Engineer: This site on S-adenosylmethionine decarboxylase proenzyme from Herbidospora mixes small nonpolar side chains with charges of both signs. How does a binder cover the former while accommodating the latter?

The target is: MTVAVGEFAGCHVLAELRGVDAGLLDDLAHLEVALKRALAASGATILEMSSHRFVPQGVTILALLAESHASLHTYPEHAAVFVDVFTCGAADPRTAVDLLTHELQPGQVTVQVIRRGDTPPEASA

Our starting 66-residue minibinder is: SSYLDRLLEDFKLILSRAKTKKSLESIKDYFEDMLDYDGKDYSDEEVEEVLKEFEKEFESFRRKLS

Modelled complex:
Amino acid sequence: MTVAVGEFAGCHVLAELRGVDAGLLDDLAHLEVALKRALAASGATILEMSSHRFVPQGVTILALLAESHASLHTYPEHAAVFVDVFTCGAADPRTAVDLLTHELQPGQVTVQVIRRGDTPPEASA
Amino acid sequence: SSYLDRLLEDFKLILSRAKTKKSLESIKDYFEDMLDYDGKDYSDEEVEEVLKEFEKEFESFRRKLS
Repeated sequence: MTVAVGEFAGCHVLAELRGVDAGLLDDLAHLEVALKRALAASGATILEMSSHRFVPQGVTILALLAESHASLHTYPEHAAVFVDVFTCGAADPRTAVDLLTHELQPGQVTVQVIRRGDTPPEASA
Repeated sequence: SSYLDRLLEDFKLILSRAKTKKSLESIKDYFEDMLDYDGKDYSDEEVEEVLKEFEKEFESFRRKLS
């Protein structure tokens, strides 16, 4: 069942990617392109992007979407990154995370999918 | 190869989630770029076969969207 844009409902995917190449996690330009492309493929519309390079290493990228938001927070010293994609409407945040996972080639992935708001009930307990 | 087969299977699932033709086209572009980069270690025949199977799945999903 698909939730329309404008309804108080959405899907939030939270991912931890570990065992990622440390150099890649400090490459802001590459990560911005990867995130932008993954979000476009998910069906999201990017309104704005902001980013920050940390000293001595690591980056944060935030994307404001017509469908809500997405973010990356990298930790090259831990070979790890937090990925956060929340969308309403027809966009599929799982697609964005799956594409980033292929891009980043982690050794280990942990993912939580959280439905929020007035979503139709799943086959319930 | 097991890598190319896994890549193809993962992208079949990604295609199945697409809700718009625009999203399908973006997924296709993403797959082609990954295959172009990662395919360097494989024969042209292996890469072409994987691409042909991807195109078949892509068209199947594209026809289902209106």

Analyst: Its first two helices lie against a mostly helical surface. Every structure and binding effect here is predicted, not measured.

Engineer: Take binder swaps F11L, R17E and M34L. F11 touches target L99 and H102, M34 touches H102, and R17 pairs with target D98 near R94. Is this variant a stronger binder?

Analyst: No, it's predicted to be weaker, with no reliable pose. Glutamate may repel D98, though three swaps share the result.

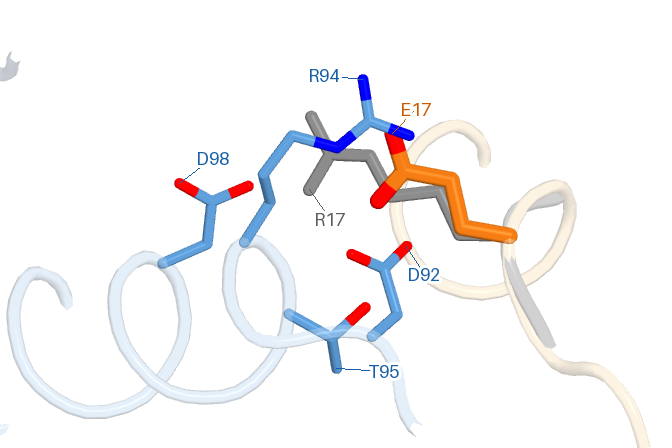
R17E overlaid on the earlier pose near target R94 and D98, with the old side chain gray, the new orange and target residues blue. In every panel, a dashed line is a polar contact in that particular model; some don't hold up in repeat predictions, and the text doesn't count them.

Engineer: S23 grazes target A41 and S42. With S23V alone, would binding stay the same?

Analyst: No, it's expected to increase. Valine packs against target D92 and T95, probably burying more nonpolar surface. This becomes the current lead.

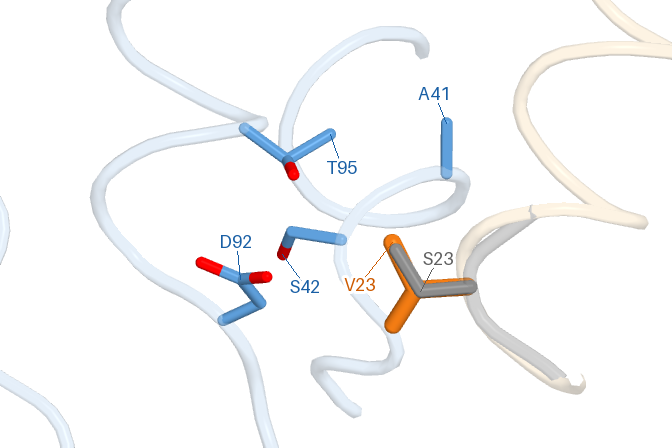
S23V in the new pose, with target A41, S42, D92 and T95.

Engineer: Consider S26G, Y30F and M34T. S26 contacts target A41, and M34 contacts H102. Y30 lies against target R37 and L99 and hydrogen-bonds to E103. Gain, loss or neutral?

Analyst: A predicted gain, and all three carry forward. F30 touches target R37, A38, A41, L99 and E103, with a backbone hydrogen bond to R37. G26 and T34 make only light contact, and binder K19 loses a backbone hydrogen bond to target D92. Smaller neighbors may let the ring settle, but no swap is isolated.

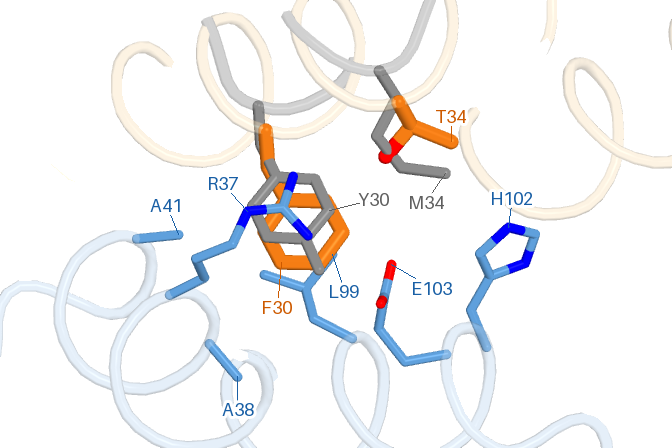
Y30F and M34T with target R37, A38, A41, L99, H102 and E103.

Engineer: D33 brushes target R37. Is the effect of D33W on affinity positive, negative or null?

Analyst: Strongly negative, as modelled. Tryptophan reaches target H30, V33, A34, R37 and E103, and binder Y37 meets target H30. However, binder R17, V23 and F30 each lose a contact, so the bulk may shift the binder.

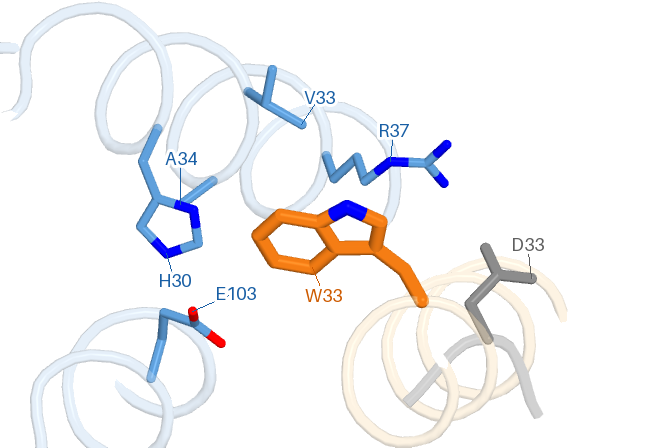
D33W with target H30, V33, A34, R37 and E103.

Engineer: Do R17D, A18H and V23R strengthen binding? R17 bridges to target D98, loop residue A18 skims D92, and V23 rests on D92 and T95.

Analyst: No, predicted binding is far weaker, with no dependable placement. Aspartate facing D98 and arginine crowding valine's spot are both plausible causes.

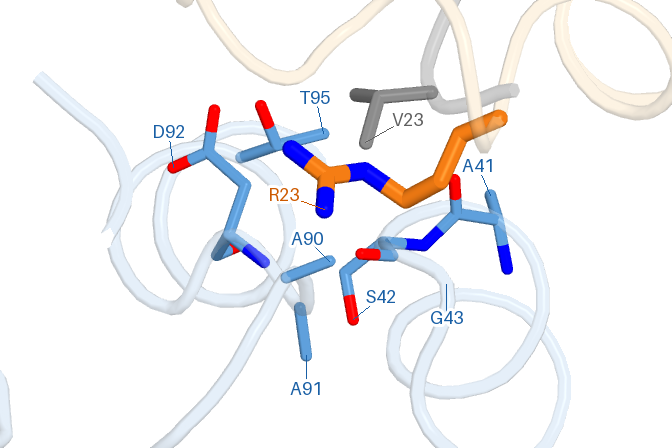
V23R overlaid on the earlier pose near target D92 and T95.

Engineer: R17M and F30Q replace the partner of target D98 and the ring over A38, A41 and L99. Would binding hold steady?

Analyst: No, it's computed to fall sharply, leaving the pose uncertain. Losing either the charge or the nonpolar cover could be responsible.

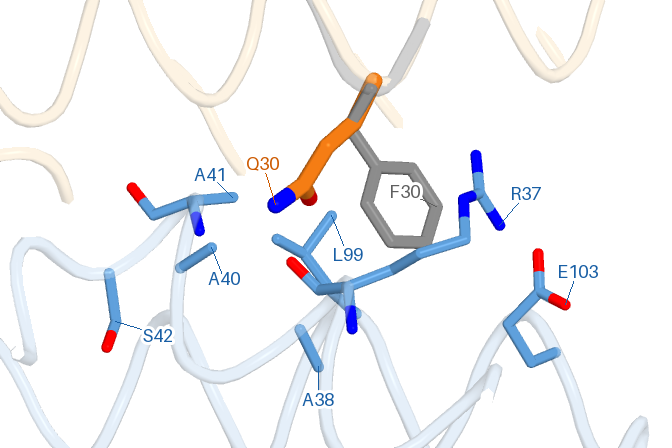
F30Q overlaid on the earlier pose near target R37, A41 and L99.

Engineer: I14 sits against target D98 and L99. How would you label I14R?

Analyst: A large predicted loss, with no convincing pose. Although D98 offers an opposite charge, this spot probably needs compact, nonpolar packing.

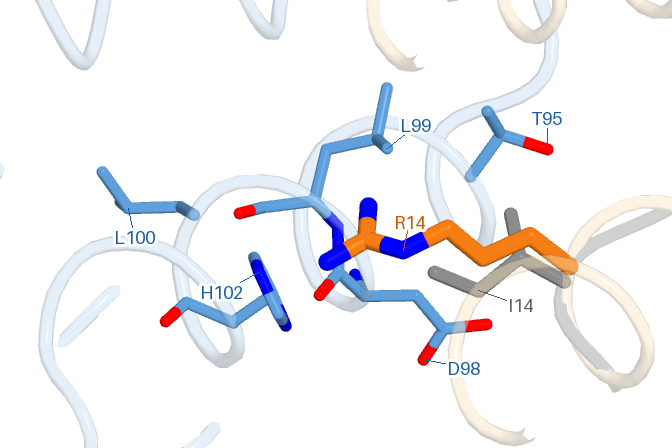
I14R overlaid on the earlier pose near target D98 and L99.

Engineer: D10 hydrogen-bonds to target H102, and D33 lightly touches R37. What effect do D10E and D33E have?

Analyst: A positive one, by prediction, making this the current lead. E10 keeps the hydrogen bond and packs against H102, while E33 forms a salt bridge with R37, plausibly through its longer reach. Binder L7 loosens from H102, and F30 loses its A38 contact and backbone hydrogen bond.

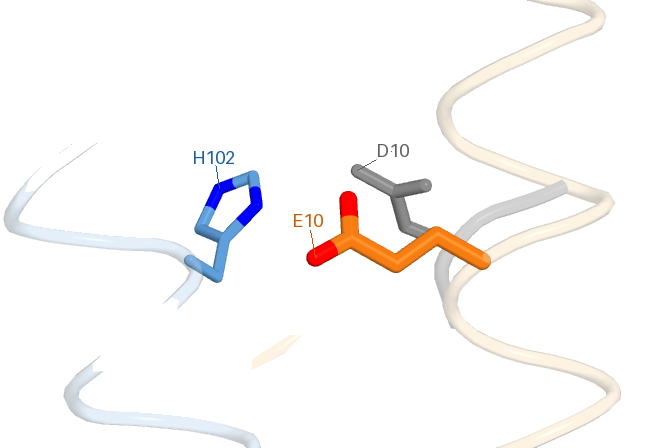
D10E with target H102.

Engineer: L7 now just grazes target H102, and R17 still pairs with D98. Is the L7F, R17M variant stronger?

Analyst: No, it's predicted to be much weaker and has no trustworthy pose. Methionine cannot keep the salt bridge, though the added ring may also interfere.

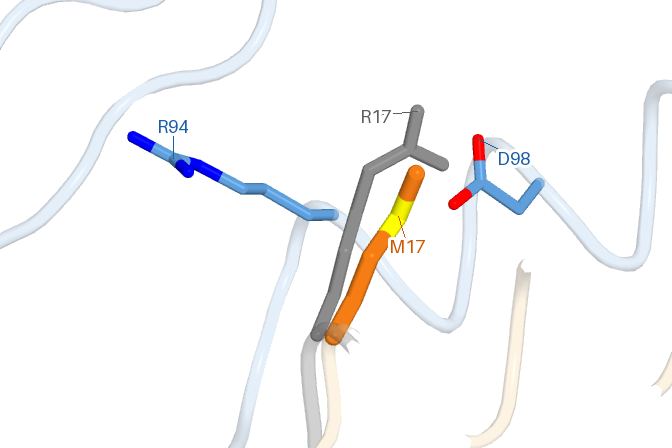
R17M with target R94 and D98.

Engineer: Loop residues A18 and K19 skim target D92, while F30 covers R37, A41, L99 and E103. Would A18G, K19Y and F30L leave binding unchanged?

Analyst: No, a steep drop is expected, with placement unresolved. Leucine may cover less than the ring, or glycine may loosen the loop.

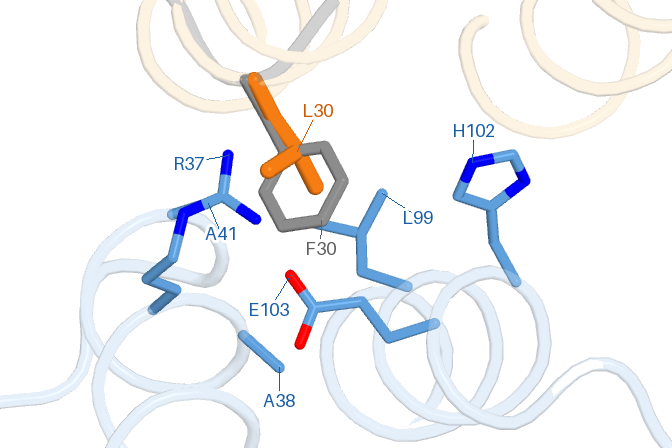
F30L overlaid on the earlier pose near target R37, A41 and L99.

Engineer: Now combine F30L, at that same patch, with K22Q and G26A. K22 brushes target G43, and G26 brushes A41. Gain, loss or neutral?

Analyst: A large computed loss, without a reliable pose. The recurring F30L is a suspect, but alanine could also crowd A41.

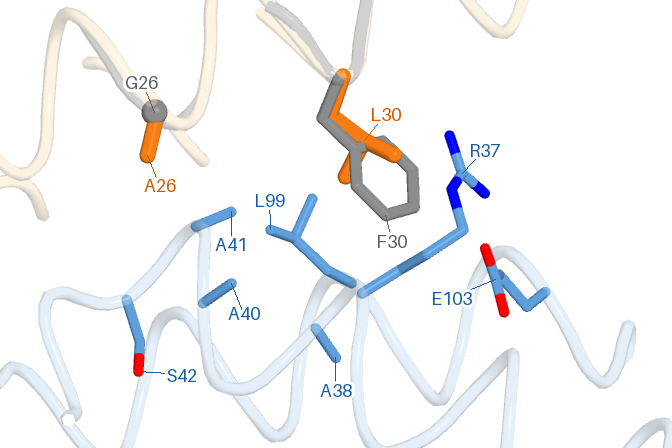
F30L and G26A overlaid on the earlier pose near target R37, A41 and L99.

Engineer: What is the effect of R17F, K19W and V23A? R17 pairs with target D98, K19 grazes D92, and V23 contacts D92 and T95.

Analyst: Strongly negative in the prediction, with no credible placement. Removing the salt bridge and trimming valine could each contribute.

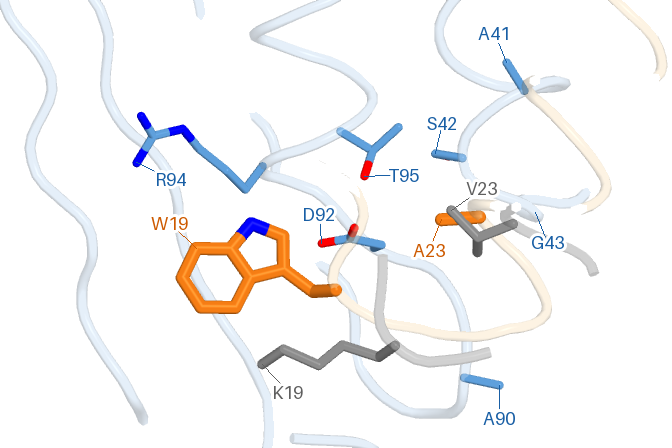
V23A and K19W with target D92, R94 and T95.

Engineer: R17K and F30N again alter the partner of target D98 and the ring over A41 and L99. Stronger?

Analyst: No, far weaker as modelled, and the pose is uncertain. Lysine preserves the charge, so I suspect the small, polar asparagine, though arginine's shape may matter too.

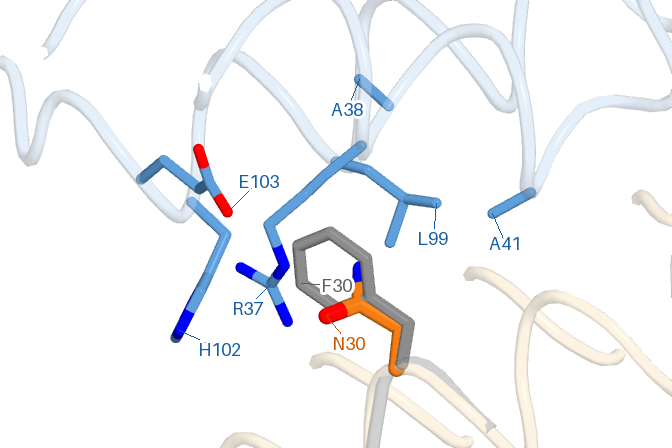
F30N overlaid on the earlier pose near target R37, A41 and L99.

Engineer: L7 has only glancing contact with target H102. With L7N alone, would binding stay the same?

Analyst: Yes, it's predicted to stay about the same. Asparagine also grazes H102, suggesting a tolerant edge position. The current lead keeps leucine.

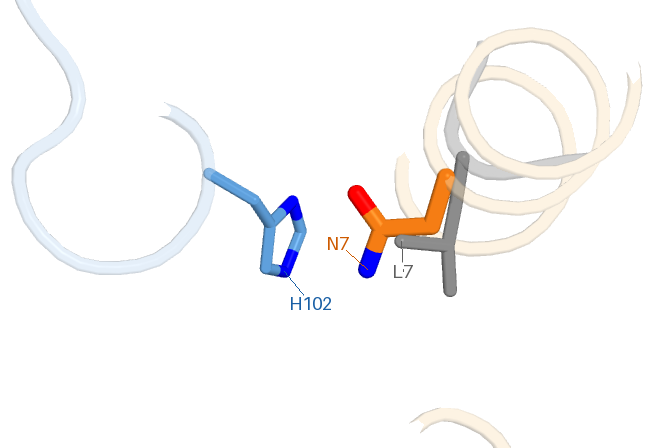
L7N with target H102.

Engineer: E10 packs against and hydrogen-bonds to target H102. F54, in the third helix, has no steady target contact. How would you label E10D with F54I?

Analyst: A predicted gain, and both are kept. D10 retains both interactions, and I54 still makes no steady contact. Binder R6 gains a hydrogen bond to target Q105, and F30 recovers its A38 contact and backbone hydrogen bond. Binder F11 leaves target L99 and H102, and R17 stops packing against R94. The contacts don't reveal which swap helps.

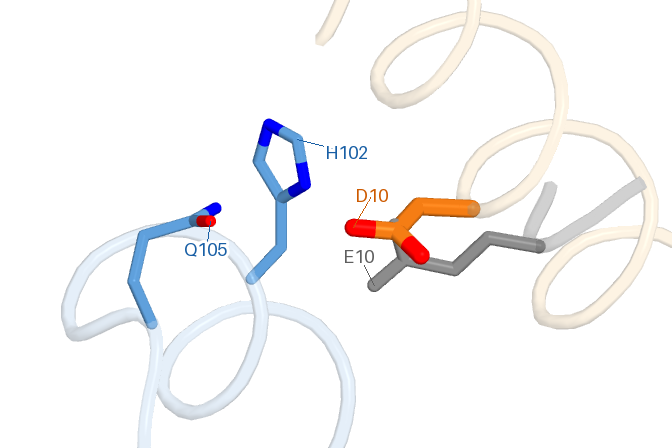
E10D with target H102 and Q105.

Engineer: F31 lies against target L99 and H102, and E33 bridges to R37. What effect do F31Y and E33L have?

Analyst: A strongly negative predicted effect, with no dependable pose. Leucine cannot form the salt bridge, and tyrosine may bury an unpaired hydroxyl.

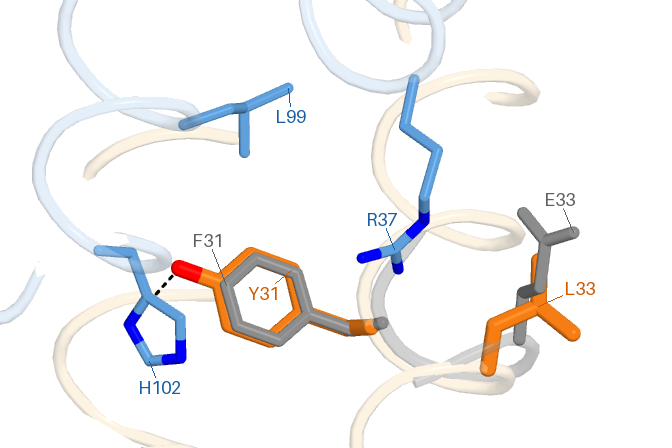
F31Y and E33L overlaid on the earlier pose near target R37, L99 and H102.

Engineer: Which design comes out best?

Analyst: The one carrying S23V, S26G, Y30F, D33E, M34T and F54I, with D10 restored. It has a confidently modelled interface and far better predicted binding than the start.

Its sequence is: SSYLDRLLEDFKLILSRAKTKKVLEGIKDFFEETLDYDGKDYSDEEVEEVLKEIEKEFESFRRKLS

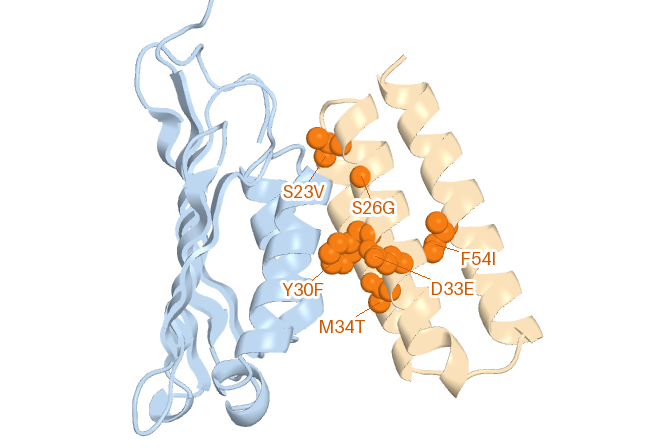
The final complex, with the target pale blue, the binder pale orange and side chains differing from the start as orange spheres.

Engineer: So what does this target want?

Analyst: The predictions favor a nonpolar center: binder I14 against target D98 and L99, V23 and I27 at T95, F30 across A38, A41 and L99, and F31 on L99 and H102. Around it, they favor polar partners: binder R17 for target D98, D10 for H102, R6 for Q105, and E33 and T34 for R37. Binder position 7 tolerates asparagine.

They disfavor arginine at binder position 14 and tryptophan at 33, each tested alone. Every variant replacing R17 or F30 also fares worse, but always alongside other swaps, so the case for keeping those two is suggestive rather than settled.